Researcher: The target is a DUF1476 domain-containing protein from Planctomycetota: MSESGFERREEGFEAKFQAEGDQKFRLEMRRDKLFAQWVSGQLELSGEDAEDYAKTVIRADLQEPGDQDVIAKVQADLAAKGIEISAAELQEELDLCAEDAAAENG

The starting nanobody, numbered sequentially, is: QVQLVESGGGLVQAGDSLRLSCAASGLVSSLNILGWFRQAPGREREFVASIDAKDGSTYGTDSVKGRFAISRDNAKNTMYLQMNSLKPEDTAVYYCAALEILPTSGVYVYWGQGTQVTVSS

Predicted complex (target, then binder):
């Protein structure tokens, strides 16, 4: 096997690794959008207001790894409107959104 | 349909500055969030900085805060990352990204092909 064959196999491994990372990122963004849609329903937002809200959820997720900042942000937003939903319940809904995102992406 | 093209990478010494550019073309008016990510060999791609496409607000991660500044020239549809006081740990391929948040349930993610930044000690 030539050295170029070795390089192709190594490049193929790197491409697959990056493609899997890109897919994970796309699924997280779709999950965040679905979650924001559900939260917008609780907040009685629609149209452009719901789209603007989704942007705030996605930006919160980009800024910190993990789900804690997204959950905390959403919980605070709901509380500001007098809606009390626990972090555990919000995590359960986020997990359902992740499952839906994966199913829709096929 | 959005295409992103990075430029401005290179080999520099620790303490140097570089400015990366990301030129966007296509249906750019629908983009919501623009940003920079970076990836060192064998590591996952990590978020660096973002800018809101509408109100221009910016955020940079703690590791680059005070050293890197994201900005945008709307007339040229170009986003920049000004990188100051570069360190060897900033060595990575830098990717620009754009997110299009759809009215329905979807989000489209667009990536550039990346530009290499190498910081020697």
């Amino acid at each position: 096997m030539s050295e170029s064959g070795f390089e192709r196999r190594e490049e193929g491994f790197e491409a697959k690794f990056q493609a899997e990372g890109d897919q994970k990122f796309r699924l997280e963004m779709r999950r965040d959008k679905l979650f924001a849609q559900w939260v917008s329903g609780q907040l009685e937002l629609s149209g452009e207001d719901a789209e603007d809200y989704a942007k705030t959820v996605i930006r919160a997720d980009l800024q910190e790894p993990g789900d804690q900042d997204v959950i905390a942000k959403v919980q605070a937003d709901l509380a500001a409107k007098g809606i009390e939903i626990s972090a555990a319940e919000l995590q359960e809904e986020l997990d359902l959104c992740a499952e839906d995102a994966a199913a829709e992406n096929g | 349909q959005v295409q992103l093209v990075e430029s401005g990478g290179g080999l520099v010494q620790a303490g140097d500055s570089l400015r990366l550019s990301c030129a966007a073309s296509g249906l750019v008016s629908s983009l919501n969030i623009l940003g920079w990510f970076r990836q060192a060999p064998g590591r996952e791609r990590e978020f660096v900085a973002s800018i809101d496409a509408k109100d221009g607000s910016t955020y940079g991660t703690d590791s680059v805060k005070g050293r890197f500044a994201i900005s945008r020239d709307n007339a040229k549809n170009t986003m920049y990352l000004q990188m100051n006081s570069l360190k060897p740990e900033d060595t990575a391929v830098y990717y620009c990204a754009a997110l299009e948040i759809l009215p329905t349930s979807g989000v489209y993610v667009y990536w550039g092909q990346g530009t290499q930044v190498t910081v020697s000690s």

Modeller: All structures and binding outcomes here are computed, not measured.

Researcher: Binder L99 rests against target M29, and I101 against target K33, A54, K55 and I58; T58 and S105 only graze the target. What's T58N+L99T+I101H+S105L likely to do to binding?

Modeller: Likely diminish it greatly. The mutant has no reliable placement on the target. Making two hydrophobic CDR3 contacts polar may be responsible, though no mutation is isolated.

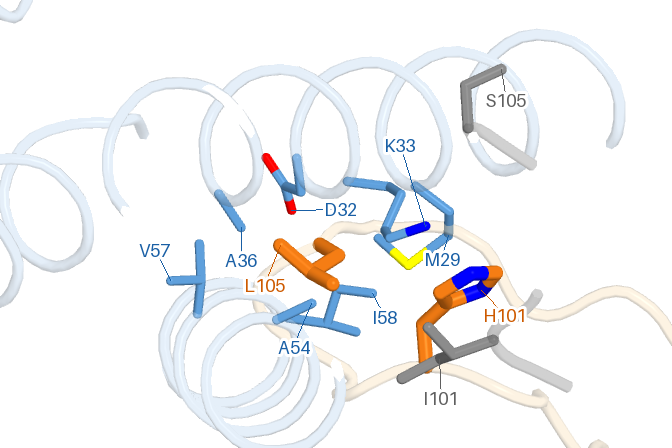
I101H and S105L overlaid on the parent's pose near target M29, K33 and I58, with old side chains gray, new ones orange and target residues blue. Here and below, any dashes link polar atoms that lie close in one sampled model; the text follows the consensus of the predictions, so the two can differ.

Researcher: In CDR3, S105 skims the target around L34, while V109 lies against target F25, R26 and M29. Would S105R+V109N bind any differently from the parent?

Modeller: Yes, much more weakly, by prediction. R105 forms salt bridges with target D100 and E104. N109 hydrogen-bonds to target D22 but gives up M29 and the backbone bond to R26. The new polar contacts apparently cannot replace valine's fit.

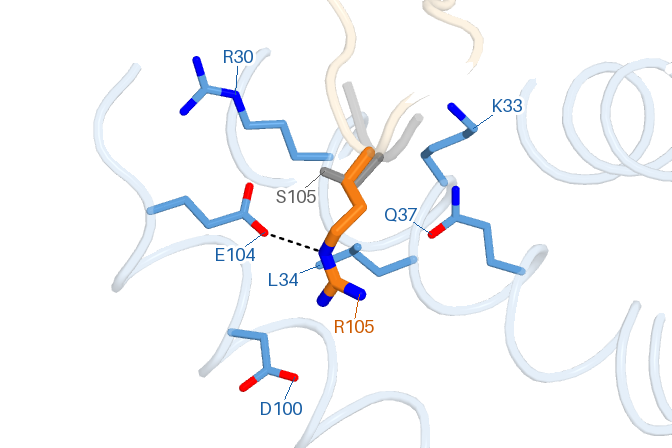
S105R with target L34, D100 and E104.

Researcher: P103 sits loosely by target K33, Q37 and E51. True or false: P103K+V109D, which also replaces that valine, binds less tightly than the parent.

Modeller: True, far less tightly in the model, with no dependable pose. A carboxylate probably suits the greasy surface of target F25 and M29 poorly, though the lysine may contribute.

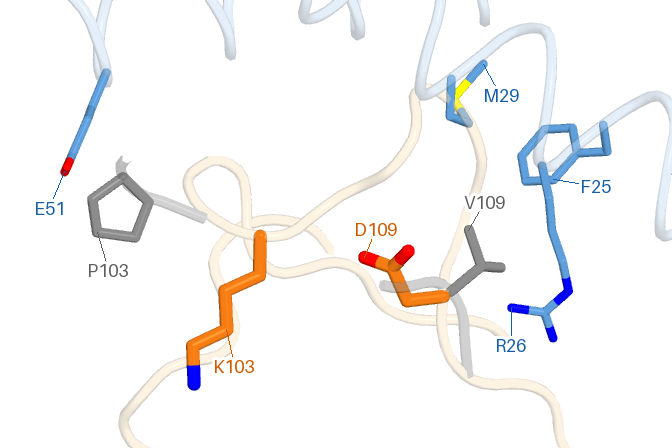
V109D and P103K overlaid on the parent's pose, with target F25, R26, M29 and E51.

Researcher: I51 and T58 in CDR2 brush target R59; L102 and T104 bond to target K33 through the backbone. Would ordering I51Y+T58Y+L102D+T104W give me a better binder?

Modeller: No, a much worse one is predicted, with no convincing docked position. Three new aromatics might distort the loops, but there are no contacts to interpret.

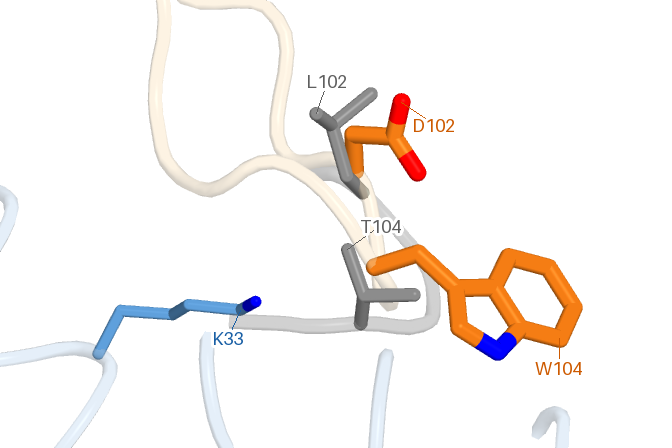
L102D and T104W with target K33.

Researcher: T104 has that K33 bond, N32 grazes target K55, and S30 and Y108 make no lasting contact. Does S30G+N32D+T104D+Y108L make this a weaker binder?

Modeller: Yes, it is predicted to be weaker. D104 adds a backbone bond to target Q37, but binder I33 and S50 let go of target R59. Loosening that grip may outweigh the gain.

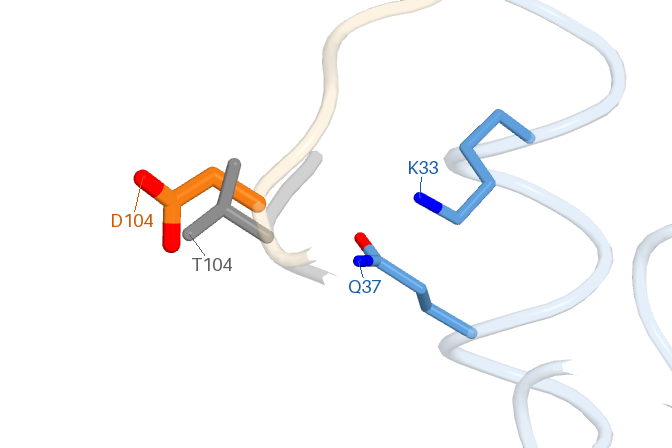
T104D with target K33 and Q37.

Researcher: In CDR2, K54 pairs with target E48 and Y59 leans on target Q63, while Y108 in CDR3 is unengaged. Up, down or flat: binding after K54G+Y59Q+Y108E?

Modeller: Up, in the prediction, so this becomes the parent. G54 gives up the salt bridge, but binder Q59 hydrogen-bonds to target R59 and Q63, and E108 forms salt bridges with target R26 and R30. Glutamine's amide and an acid facing two arginines both plausibly help.

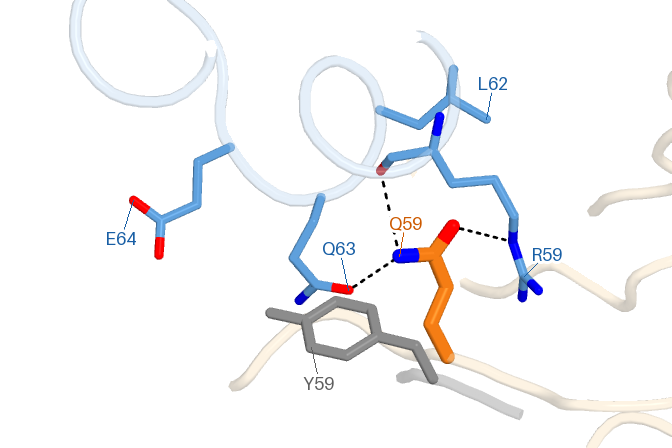
Y59Q with target R59, L62, Q63 and E64.

Researcher: Now P103 grazes target K33, and V109 rests on target F25 and R26. What's P103L+V109W likely to do?

Modeller: Likely cut binding sharply. The pose shifts: W109 reaches target F13, K16 and F17, and L103 meets target E51, A54 and K55. Meanwhile binder F37 loses target F25, and I33 loses target I58. Tryptophan may be too large for the original seat.

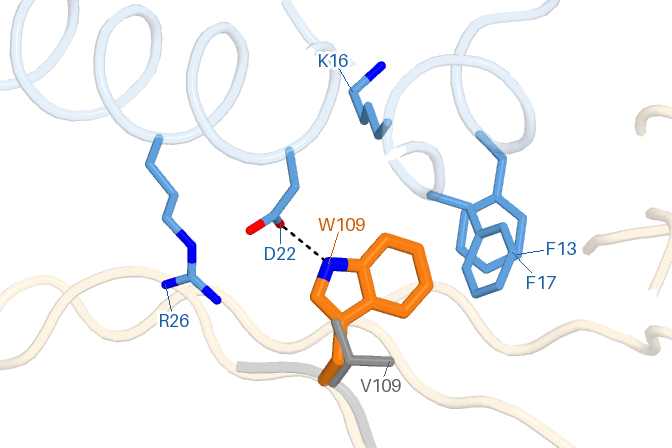
V109W, with the parent overlaid on the new pose, near target F13, K16, F17, D22 and R26.

Researcher: Binder D52 forms a salt bridge with target K55, Q59 bonds to target R59 and Q63, and I101 touches target K33, K55 and I58. Would D52W+Q59W+I101Y bind any differently?

Modeller: Yes, the model expects far weaker binding. W52 still touches K55 but cannot pair with its charge, W59 trades the hydrogen bonds for contact with target L62, and Y101 loses K55. Aromatic bulk seems a poor substitute for polar partners here.

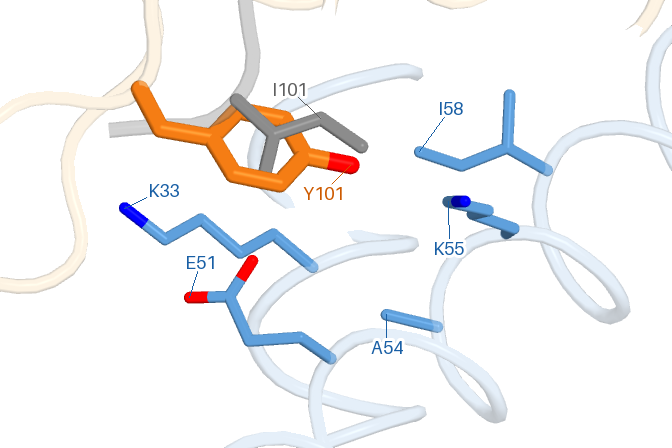
I101Y with target K33, E51, A54, K55 and I58.

Researcher: S105 is peripheral, and V109 sits on target F25 and R26. True or false: S105P+V109I binds less tightly than the parent.

Modeller: True, as modelled. I109 touches F25 and M29 rather than R26, and P105 stays marginal. The contacts don't explain the drop well; the extra carbon or a stiffer loop could matter.

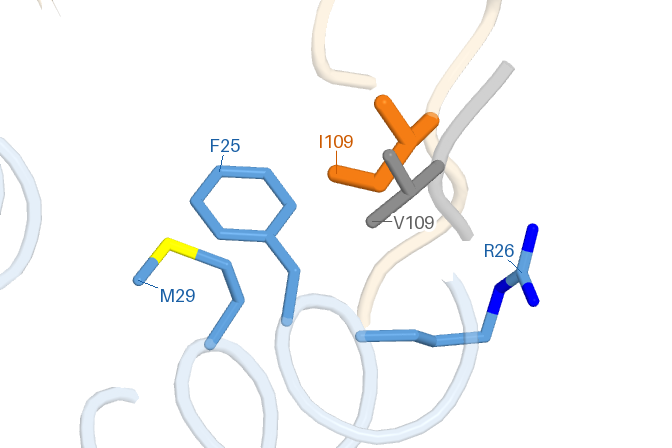
V109I with target F25, R26 and M29.

Researcher: S57 hydrogen-bonds to target R59, which I51 brushes. V107 nestles among target M29, R30 and K33. Would ordering I51N+S57L+V107F get me a better binder?

Modeller: No, the prediction is much worse, and the pose is unresolved. Leucine lacks serine's hydroxyl, and phenylalanine may crowd valine's site; either could contribute.

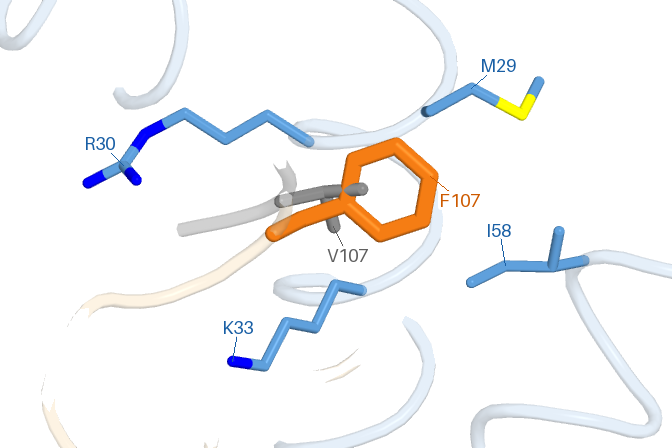
V107F with target M29, R30, K33 and I58.

Researcher: V107 also makes a backbone bond to target R30, whereas S105 contributes little contact. Is S105A+V107P a weaker binder?

Modeller: Yes, weaker in the model. P107 keeps valine's neighbours but loses that bond, consistent with proline lacking a backbone NH. A105 picks up a backbone bond to target K33 as binder T104 loses one, and hydrogen bonds to target Q63 disappear.

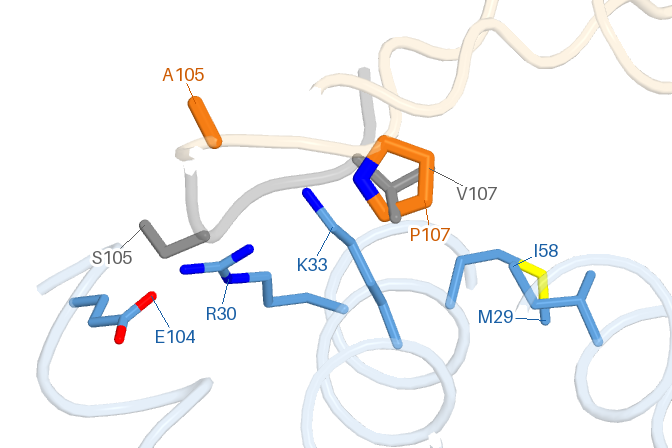
V107P and S105A with target M29, R30, K33 and E104.

Researcher: L102 has its backbone bond to target K33, and E108 pairs with target R26 and R30. Up, down or flat after L102Y+E108Y?

Modeller: Down, computationally. Y102 keeps the bond, but Y108 has no stable partner. Losing the salt bridges is the likeliest cause, supporting glutamate's role in the earlier gain without isolating it.

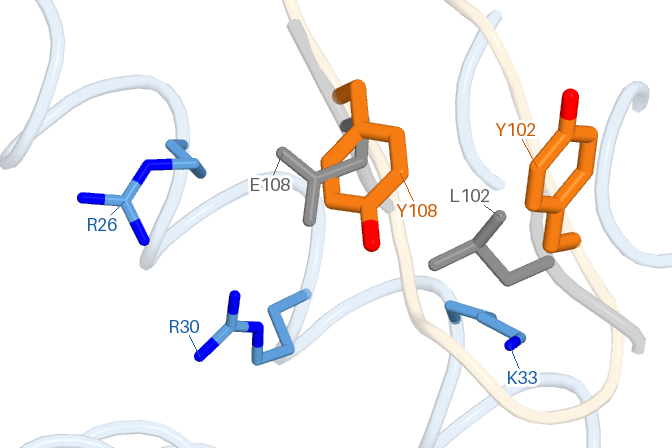
E108Y and L102Y with target R26, R30 and K33.

Researcher: P103 and G106 lie lightly against target K33, while V107 and V109 cover the target helix from F25 to K33. What's P103G+G106K+V107R+V109D likely to do?

Modeller: Likely weaken binding severely; no trustworthy pose emerges. Both valines become charged, and the new positive charges may be repelled by target R30 and K33.

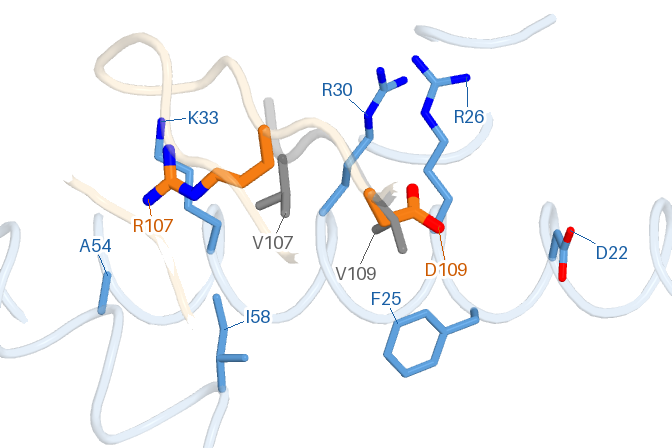
V107R and V109D overlaid on the parent's pose, with target F25, R26, R30 and K33.

Researcher: I33 in CDR1 contacts target I58 and R59, and V109 contacts target F25 and R26. Would I33F+V109I bind any differently?

Modeller: Yes, far more weakly, as predicted. I109 keeps its neighbours, but F33 swaps I58 for target K55, and binder S50 loses its bond to R59. Since V109I cost less alongside S105P, the phenylalanine is the stronger suspect.

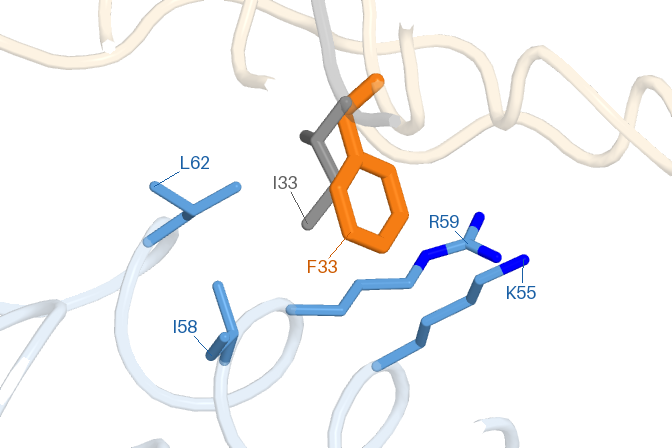
I33F with target K55, I58, R59 and L62.

Researcher: Binder I33 and I101 both touch target I58. True or false: I33W+I101M binds less tightly than the parent.

Modeller: True, by a wide predicted margin. M101 keeps isoleucine's contacts and adds target A54. W33 leaves I58 and R59 for target F25 and L62, while binder F47 loses L62 and S50 loses its R59 bond. The large ring probably disturbs its neighbours.

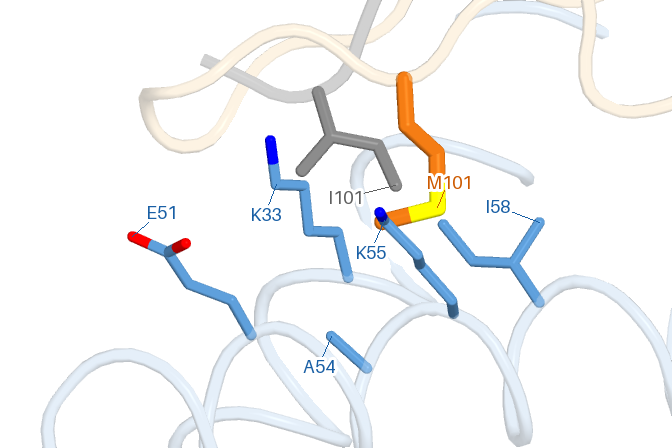
I101M with target K33, A54, K55 and I58.

Researcher: I33 meets target I58 and R59, L99 meets target M29, and I51 and S105 are marginal. Would ordering I33L+I51N+L99M+S105N give me a better binder?

Modeller: No, a far worse one is expected. M99 adds target F25 and I58, but L33 loses I58, and binder S57 and Q59 each shed a hydrogen bond. Every replacement at 33 loses I58, suggesting isoleucine's shape matters, although N51 could also unsettle the fold.

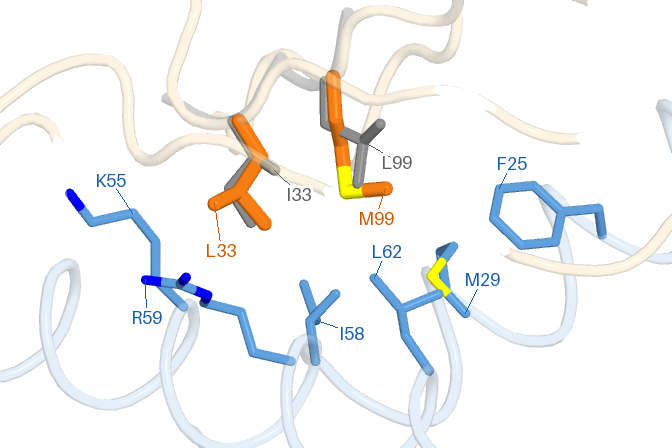
I33L and L99M with target F25, M29, I58 and R59.

Researcher: V28 in CDR1 has no persistent contact, and L99 touches target M29. Does V28I+L99I make a weaker binder?

Modeller: Not weaker; it is predicted to be stronger, and becomes the parent. I99 reaches target F25 and L62 as well as M29, plausibly filling that hydrophobic patch better. I28 stays out of contact but may act indirectly, since nearby S30 and L31 engage target K55 and E51.

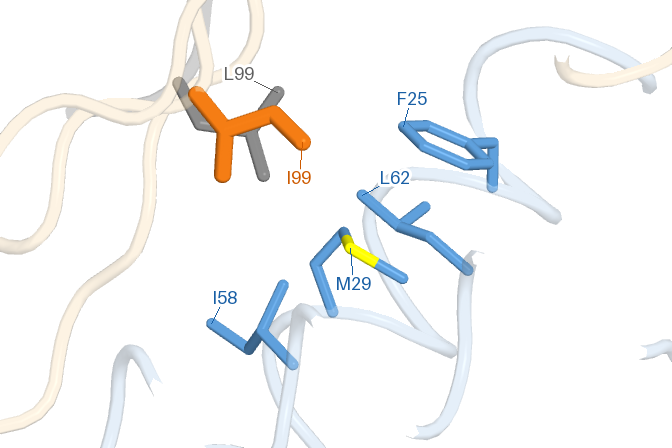
L99I with target F25, M29, I58 and L62.

Researcher: N32 grazes target K55 and E100 is unengaged. L102 bonds to target K33 through the backbone, and P103 skims target K33 and E51. Up, down or flat after N32S+E100D+L102G+P103Q?

Modeller: Up, by prediction, so these are kept. S32 settles against K55, binder D100 and G102 stay clear of the target, and Q103 remains marginal. Binder I101 now makes a backbone bond to K33, and S50 gains one to target R59. However, the new S30 and L31 contacts go, and binder D62 comes near like-charged target E64. A more flexible CDR3 may help, but the contacts don't settle the cause.

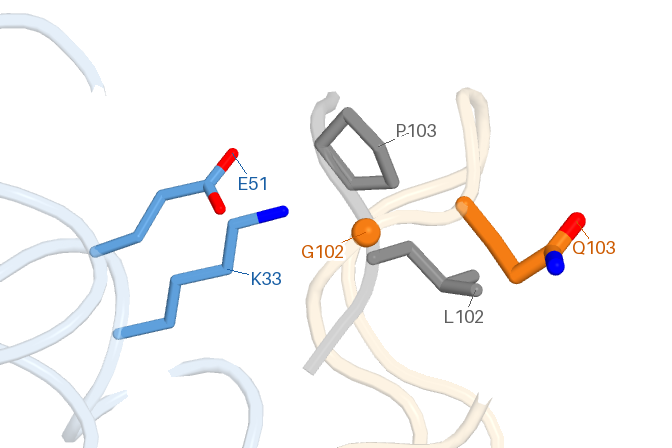
L102G and P103Q with target K33 and E51.

Researcher: Which design comes out best overall?

Modeller: That last mutant, which has a confidently modelled interface and is predicted to bind far better than the start. It carries V28I+N32S+K54G+Y59Q+L99I+E100D+L102G+P103Q+Y108E: QVQLVESGGGLVQAGDSLRLSCAASGLISSLSILGWFRQAPGREREFVASIDAGDGSTQGTDSVKGRFAISRDNAKNTMYLQMNSLKPEDTAVYYCAAIDIGQTSGVEVYWGQGTQVTVSS

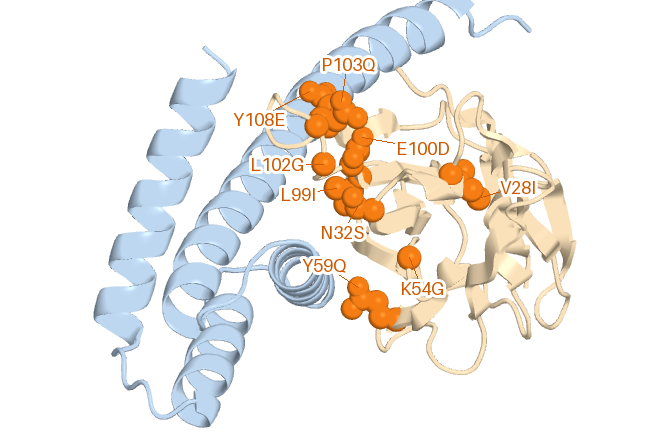
The final complex, with the target pale blue, the binder pale orange and side chains that differ from the start as orange spheres.

Researcher: So what does this target want from a binder?

Modeller: The predictions favor compact, branched hydrophobic side chains against its helices: binder I33 on target I58, I99 on target F25 and M29, and valines at 107 and 109 along the stretch from F25 to K33. Framework F37, F47 and W111 help cover target F25 and L62.

Around these, they favor matched polar partners: binder E108 for target R26 and R30, D52 for target K55, and S50, S57 and Q59 for target R59, with the glutamine also reaching Q63. Target K33 takes backbone bonds from CDR3, where 102 and 103 accept change.

They disfavor added bulk at 33 and 109, charge or proline replacing the valines, and aromatics replacing the CDR2 polar contacts. Because mutations come in groups, each preference is an inference, but new contacts repeatedly fail to make up for disturbing these ones.